The target was the sulfur carrier protein of Sulfobacillus thermosulfidooxidans: MRLIINGEPRDLPNVRTVKEMLDVLGVDHQTVAVMVNGEIIGRTDFDQAQVQESHTVEIVRFVGGG

The starting nanobody, numbered sequentially along its chain, was: EVQLVESGGGLVQPGGSLRLSCAASGRTDGVLIYGWFRQAPGQEREFVALIARRSTSTDYSDSAKGRFTISRDNAKNTVYLQMNSLKPEDTGVYFCAAFGRMDTGLGYWGQGTQVTVSS

The predicted pose of the binder on its target:
């Protein structure tokens, strides 16, 4: 599956859900917010929310205060 | 860079309401999400609510669902948190935050506003 993640095309085989995408990318789901095509995916929905070919995904980290 | 200034905190009785405001200024073009977080004494800062900068999309923590509403006023560049049916466990410092893409490391926090829910 090809996704646009943070502005860059990525090929992620065998990924169907937001949670699976984060796992493949090595991202701790507790540290981020995820937007798919401009919509926030609720954290309780990560396991069920699906990504599709050519979706635009923004991964947003909850960084410590500056 | 982005500056965030919170206001609207205070002392309120259980069952009461407060409306927090967060005025954002500076270069907000890289911001994707605004949020409210809170921290009680001796606890880690926890997420309360998120709102997308360019849409009406929101998300809420389990503790906030049904009681709190995040919103924004684009003309005033201000984010709000309407808190209803407040409980003593809602007591803490509430922080406004603004975040960009993970790969940019973009994140800004306000100084926080104290909310105390006590009889």

Every structure and every change in binding described here was predicted, not measured.

We begin with Ser57→Pro, in the binder's CDR2. The serine lay against target Glu39 and Ile40, hydrogen bonding to the glutamate and to the Ile40 backbone. Compared with the starting design, the variant showed a predicted loss of affinity and was set aside. It could not be reliably placed on the target. Proline has neither a hydroxyl nor a backbone NH, so it probably could not keep those bonds.

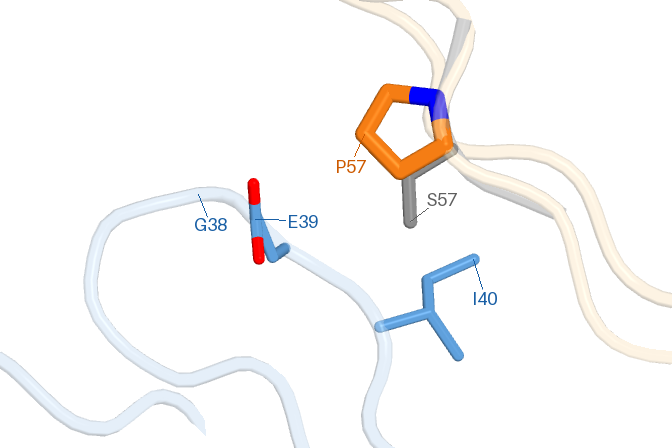
Ser57→Pro is shown beside target Gly38, Glu39 and Ile40, with the old side chain gray, the new one orange and target residues blue. Each close-up shows one of several predicted models, with close polar atoms joined by dashes; a bond that most other predictions lack is treated as absent in the text.

Next came Leu50→Trp/Asp59→Arg/Met102→Glu. In CDR2, Leu50 touched target Phe62, and Asp59 met Gly42 and the Arg43 backbone. In CDR3, Met102 rested on target Val27, Ile59 and Arg61. The expected effect on affinity was detrimental. Arg59 and Glu102 formed salt bridges with target Asp45 and Arg61, but the Val27 contact and some framework packing disappeared. The new charge pairs perhaps could not repay that loss.

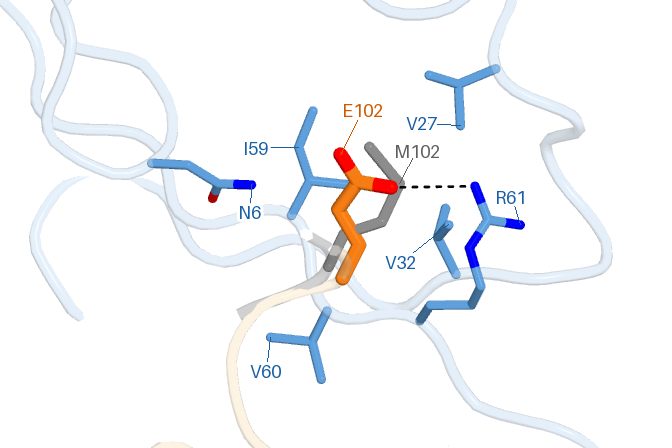
Met102→Glu is shown among target Val27, Val32, Ile59 and Arg61.

In Ala52→Gly/Phe99→Tyr/Gly107→Leu, the alanine had touched target Ile40, the phenylalanine had covered Val60, Phe62 and Val63, and the glycine had grazed Val63. Our model estimated that these substitutions diminished binding. No dependable structure emerged to show which was responsible.

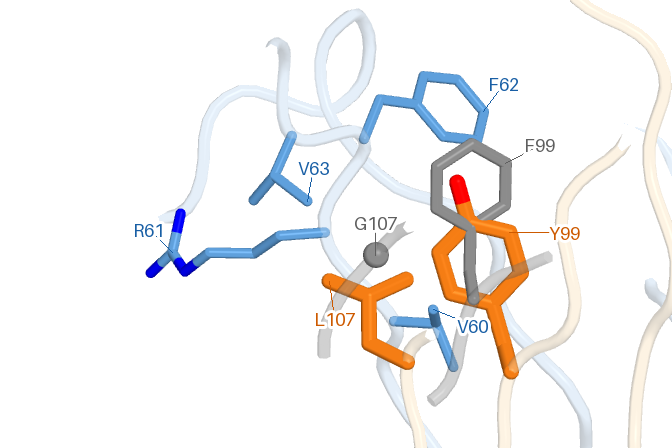
Phe99→Tyr/Gly107→Leu is shown along target Val60 to Val63.

Still on the starting design, Phe99→Gly/Gly107→Asn changed the same CDR3 positions, the ring over that hydrophobic patch and the glycine at its edge. This variant was predicted to engage the target more strongly, and it became the working design. Gly99 made little contact, while Asn107 hydrogen bonded to the backbone of target Arg61, and binder Ile33, Ala97 and Trp109 closed in on target Phe62. Either the new bond or the repacking could have helped.

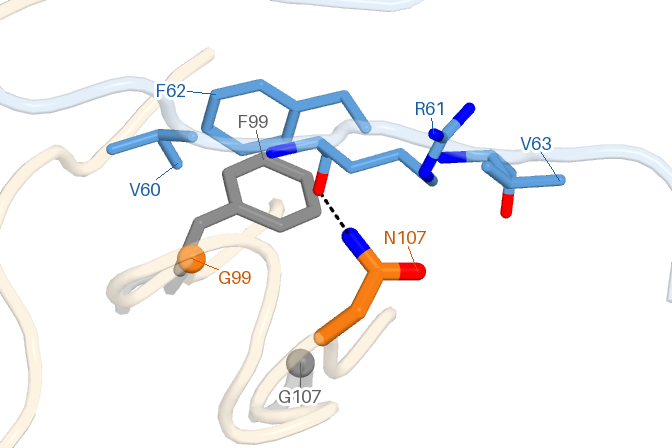
Phe99→Gly/Gly107→Asn is shown along target Val60 to Val63.

Then came Leu32→Phe/Gly100→Arg/Arg101→His. Leu32, in CDR1, touched target Met35, Glu58 and Val60. Gly100 skimmed target Ile59 to Arg61, and Arg101 lay against target Asn6 and formed a salt bridge with Glu58. With these substitutions, the modelled complex was tighter, and all three were carried forward. Phe32 rested on Met35 and Glu58, His101 kept the Asn6 contact and hydrogen bonded to Glu58, and Arg100 made only slight contact. Two flat rings may have suited the surface around Glu58, though this step could not divide the credit.

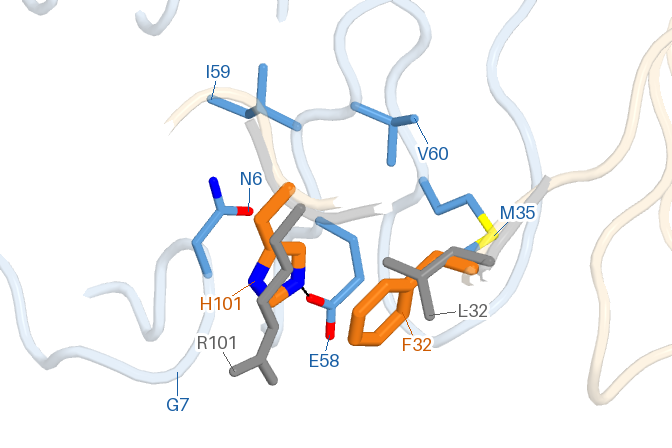
Leu32→Phe/Arg101→His is shown near target Asn6, Met35 and Glu58.

Gly99→Met put a side chain where the binder now scarcely reached target Val60 and Phe62. Against the working design, it showed a predicted gain in affinity and was kept. Met99 packed against both residues, and the surrounding contacts shuffled, with binder Phe47 joining target Phe62 as Ile33 and Ala97 left it. A flexible hydrophobic chain plausibly filled the space that glycine had left open.

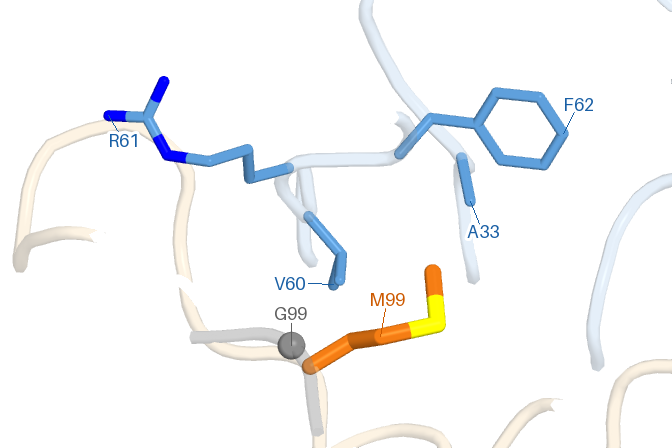
Gly99→Met is shown with target Ala33, Val60, Arg61 and Phe62.

His101→Ala replaced the ring that met target Asn6 and hydrogen bonded to Glu58. The computed effect on affinity was detrimental, so histidine stayed. Alanine only brushed the target, which suggested that the ring's packing, its hydrogen bond or both had been useful.

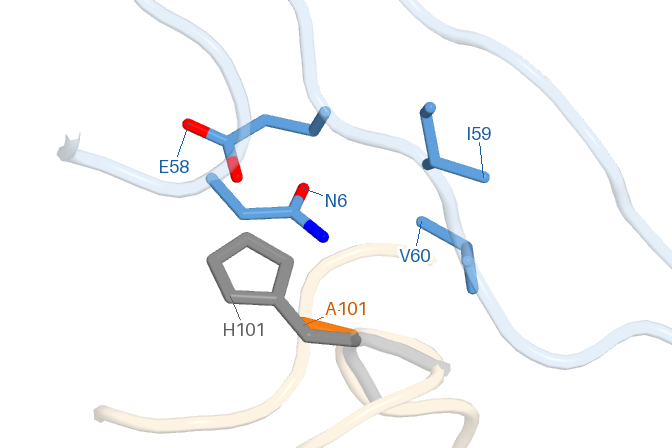
His101→Ala is shown beside target Asn6 and Glu58.

The next step was Phe32→Thr/Ile51→Phe/Thr58→Asn. Phe32 sat on target Met35 and Glu58, while the two CDR2 residues hardly reached target Ile40. Our model estimated that binding was greatly diminished. The binder shifted on the target, Thr32 held no lasting contact, and Phe51 and Asn58 stayed peripheral. Losing the ring at position 32 was one possible cause.

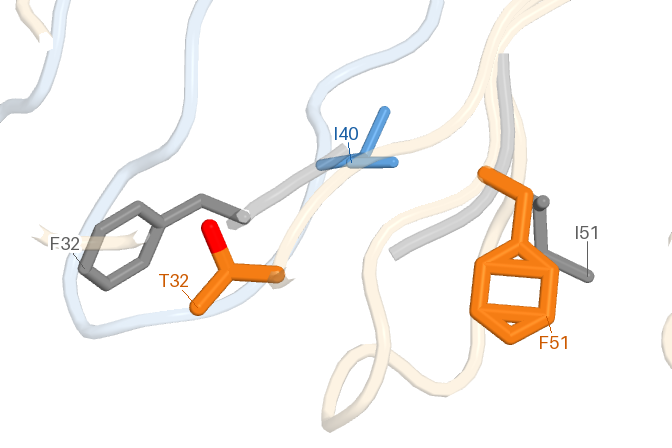
Phe32→Thr/Ile51→Phe is shown with target Ile40, the earlier binder laid onto the new pose.

Ile51→Trp/Asn107→Tyr changed one residue on the fringe of target Ile40 and another bonded to the target's Arg61 backbone. The variant was predicted to engage far less strongly than the working design. Its position on the target was uncertain, so crowding by the large rings was only a guess.

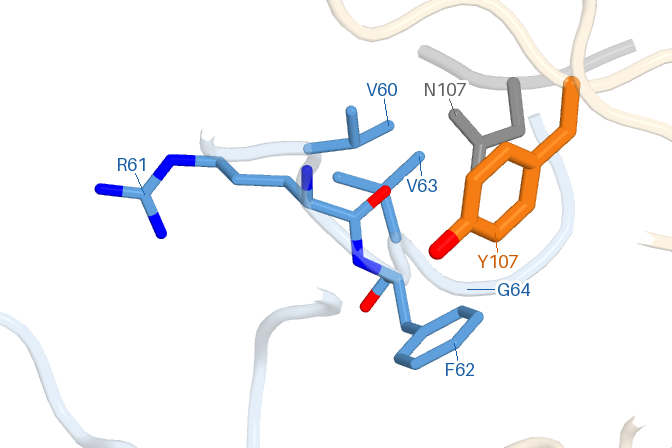
Asn107→Tyr is shown along target Val60 to Gly64.

Leu50→Ser/Ser57→Arg/Asp59→Glu altered CDR2 where it touched target Phe62 and hydrogen bonded to Glu39, Ile40 and Arg43. With these substitutions, the modelled complex was much weaker. There was no trustworthy arrangement to inspect, but the longer side chains may have been unable to reproduce those close bonds.

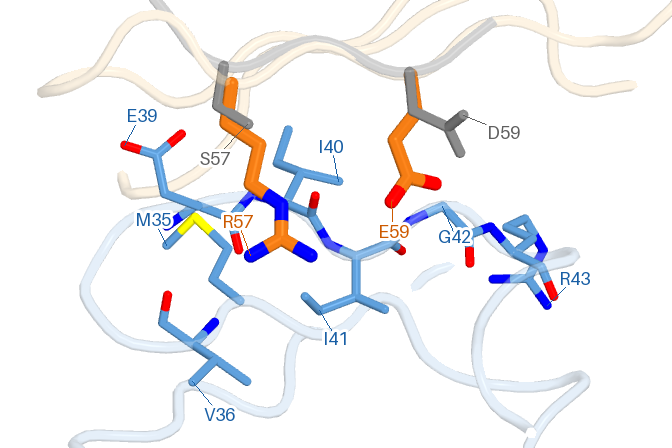
Ser57→Arg/Asp59→Glu is shown near target Glu39 to Arg43, the variant laid onto the earlier design's pose.

In Leu50→Gly/Arg100→Gly, the leucine had touched target Phe62, and the arginine by now shared a backbone hydrogen bond with target Arg61. Compared with the working design, this binder showed a large predicted loss of affinity. Gly100 kept the backbone bond, but Gly50 no longer reached Phe62. Lost packing and more flexible loops could both have contributed.

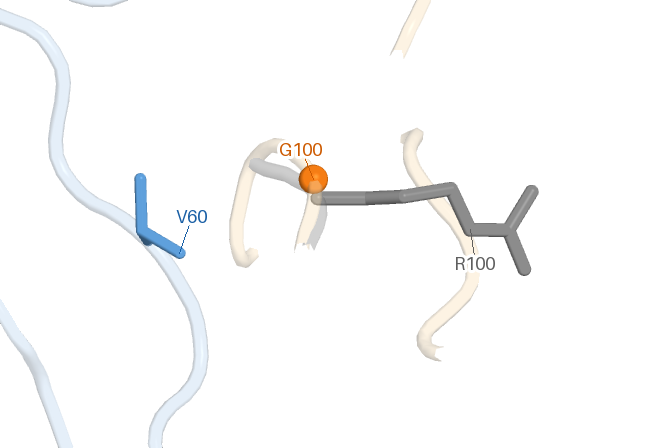
Arg100→Gly is shown beside target Val60.

Arg100→Gly/His101→Ala changed that same backbone partner of target Arg61, along with the histidine on target Asn6 and Glu58. The expected effect on affinity was severely detrimental. Both hydrogen bonds vanished, and binder Met99 lost target Phe62. Because the loss was larger than with His101→Ala alone, Arg100 probably mattered, perhaps by steadying the loop.

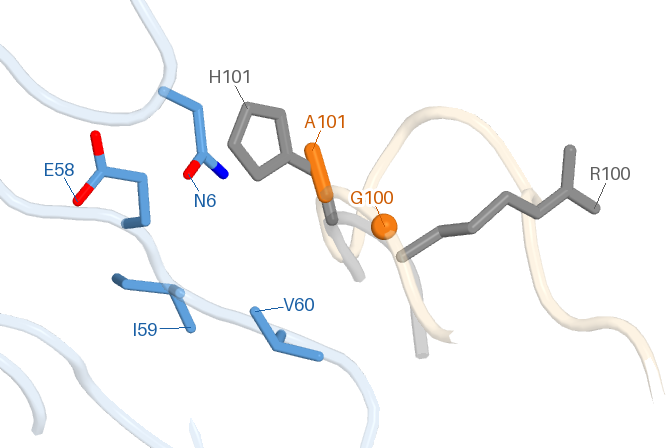
Arg100→Gly/His101→Ala is shown with target Asn6 and Glu58 to Val60.

Phe32→Tyr added a hydroxyl to the ring lying on target Met35 and Glu58. Our model estimated that binding was essentially unchanged, and phenylalanine was retained. Tyrosine made the same contacts, so the ring seemed to be what counted.

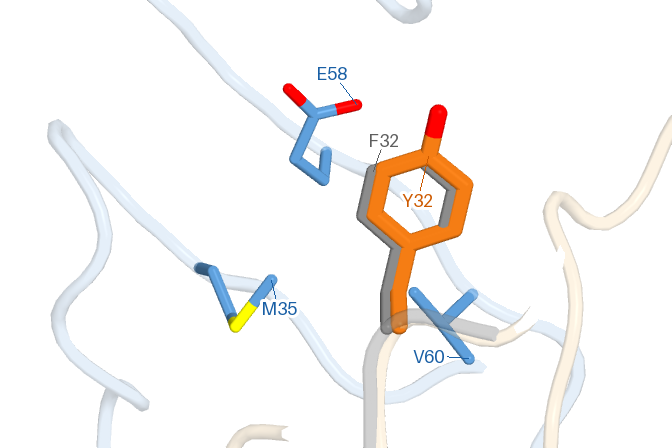
Phe32→Tyr is shown beside target Met35, Glu58 and Val60.

Phe32→Asp put a carboxylate in that same spot by Met35 and Glu58. This variant was predicted to engage the target far less strongly. Asp32 still touched Met35 but brought its negative charge close to Glu58, which lost its hydrogen bond to binder His101. Repulsion probably compounded the loss of the ring.

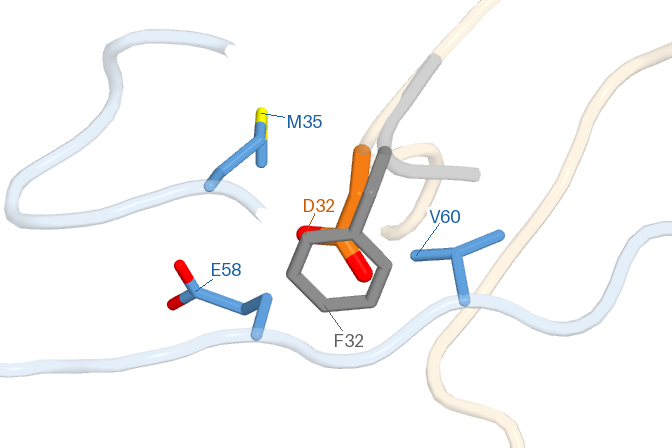
Phe32→Asp is shown beside target Met35, Glu58 and Val60.

Ser57→Ala/Asn107→Asp changed the residues hydrogen bonded to target Glu39 and Ile40, and to the Arg61 backbone. With this pair, the computed complex was much weaker. Both new residues made only glancing contact. Alanine lacks the hydroxyl, and aspartate lacks the amide NH2, so missing hydrogen bond donors at either site could explain the result.

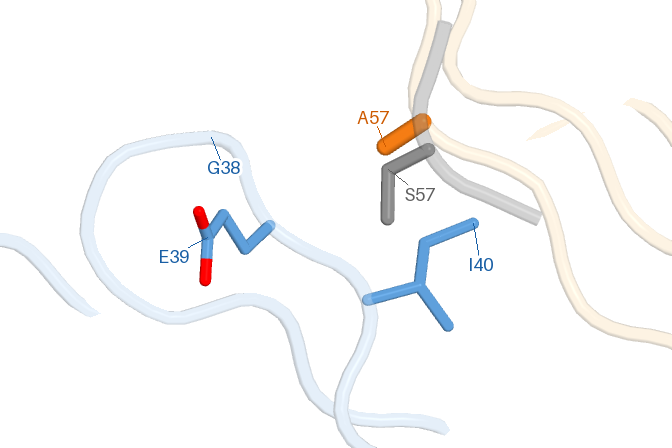
Ser57→Ala is shown beside target Gly38, Glu39 and Ile40.

Phe32→Leu/Met99→Leu exchanged the hydrophobic residues on target Met35 and Glu58, and on Val60 and Phe62. Relative to the working design, the binder showed a predicted loss of affinity. Leu32 traded Glu58 for Val60, while Leu99 only skimmed Val60 and Arg61. Shape apparently mattered as well as hydrophobicity.

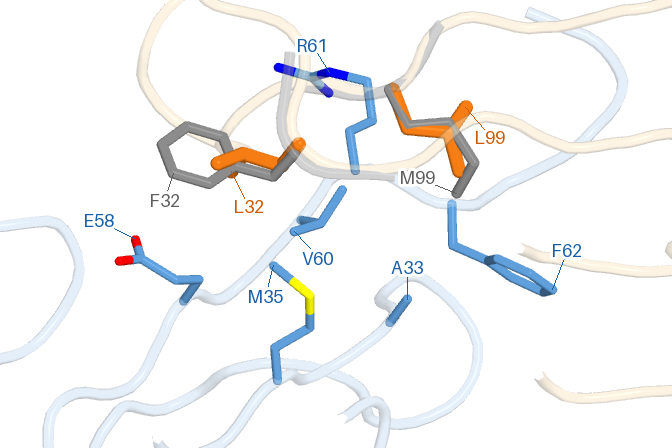
Phe32→Leu/Met99→Leu is shown with target Met35, Glu58, Val60 and Phe62.

Ser55→Tyr/Asp59→Gln/His101→Thr replaced residues that hydrogen bonded, respectively, to the target's Gly38 backbone, Arg43 backbone and Glu58. The predicted effect on affinity was strongly detrimental. All three bonds were gone, and binder Ile33 came away from target Met35 and Val60. The damage may have been cumulative.

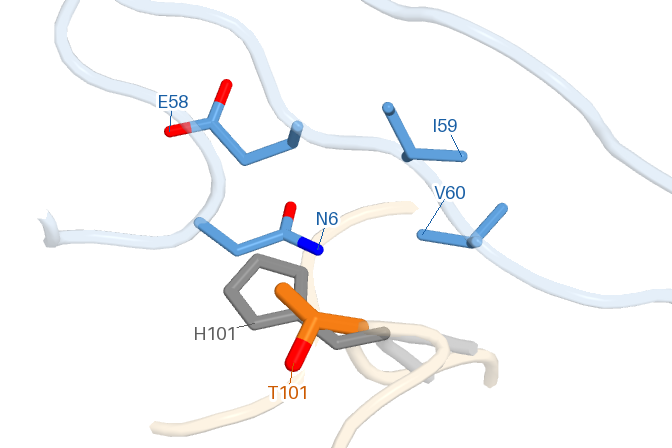
His101→Thr is shown beside target Asn6 and Glu58.

Asn107→Gln lengthened by one carbon the side chain that lay on target Arg61 and bonded to its backbone. Our model estimated that this sharply diminished binding. Gln107 found no stable partner, and binder Arg100 also lost its backbone bond to Arg61. The amide seemingly had to sit at asparagine's shorter reach.

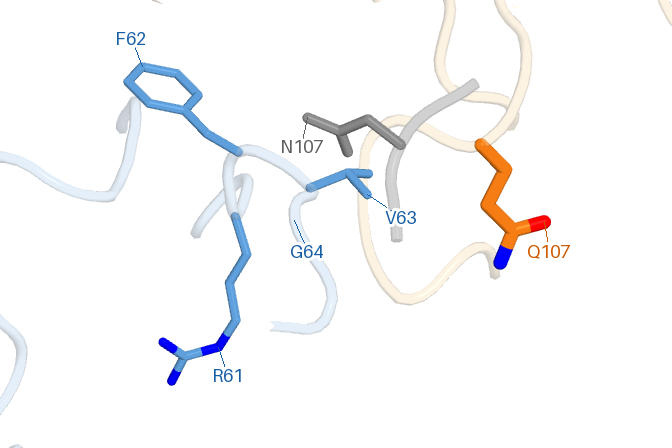
Asn107→Gln is shown along target Arg61 to Gly64.

The best design overall was therefore the one reached with Gly99→Met. It differed from the start by Leu32→Phe/Phe99→Met/Gly100→Arg/Arg101→His/Gly107→Asn and was predicted to bind far better, with a confidently modelled interface. Its sequence was: EVQLVESGGGLVQPGGSLRLSCAASGRTDGVFIYGWFRQAPGQEREFVALIARRSTSTDYSDSAKGRFTISRDNAKNTVYLQMNSLKPEDTGVYFCAAMRHMDTGLNYWGQGTQVTVSS

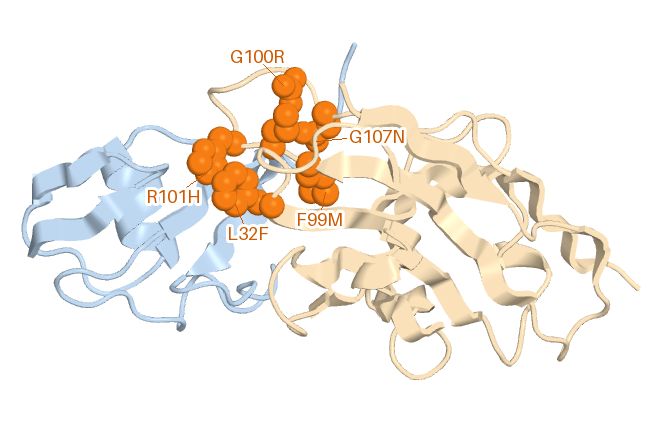
The final complex is shown with the target pale blue, the binder pale orange and the side chains that differ from the start as orange spheres.

So what did this target want from a binder? The predictions favored a close fit along its Glu58 to Phe62 stretch. That meant an aromatic ring, Phe or Tyr, at binder position 32 over target Met35 and Glu58, and methionine at 99 on Val60 and Phe62. They also favored histidine at 101 bonding to Glu58, asparagine at 107 reaching the Arg61 backbone, and probably arginine over glycine at 100. Binder Met102 and Leu50 supplied further packing, while Ser55, Ser57 and Asp59 offered short polar side chains to target Gly38 through Arg43, although most evidence for these came from combined substitutions.

The predictions disfavored a negative charge at binder position 32, proline at 57, alanine at 101 and even a slightly longer amide at 107. Combinations that stripped away hydrogen bonds to the target's backbone, or traded packing for salt bridges, were also predicted to bind less well.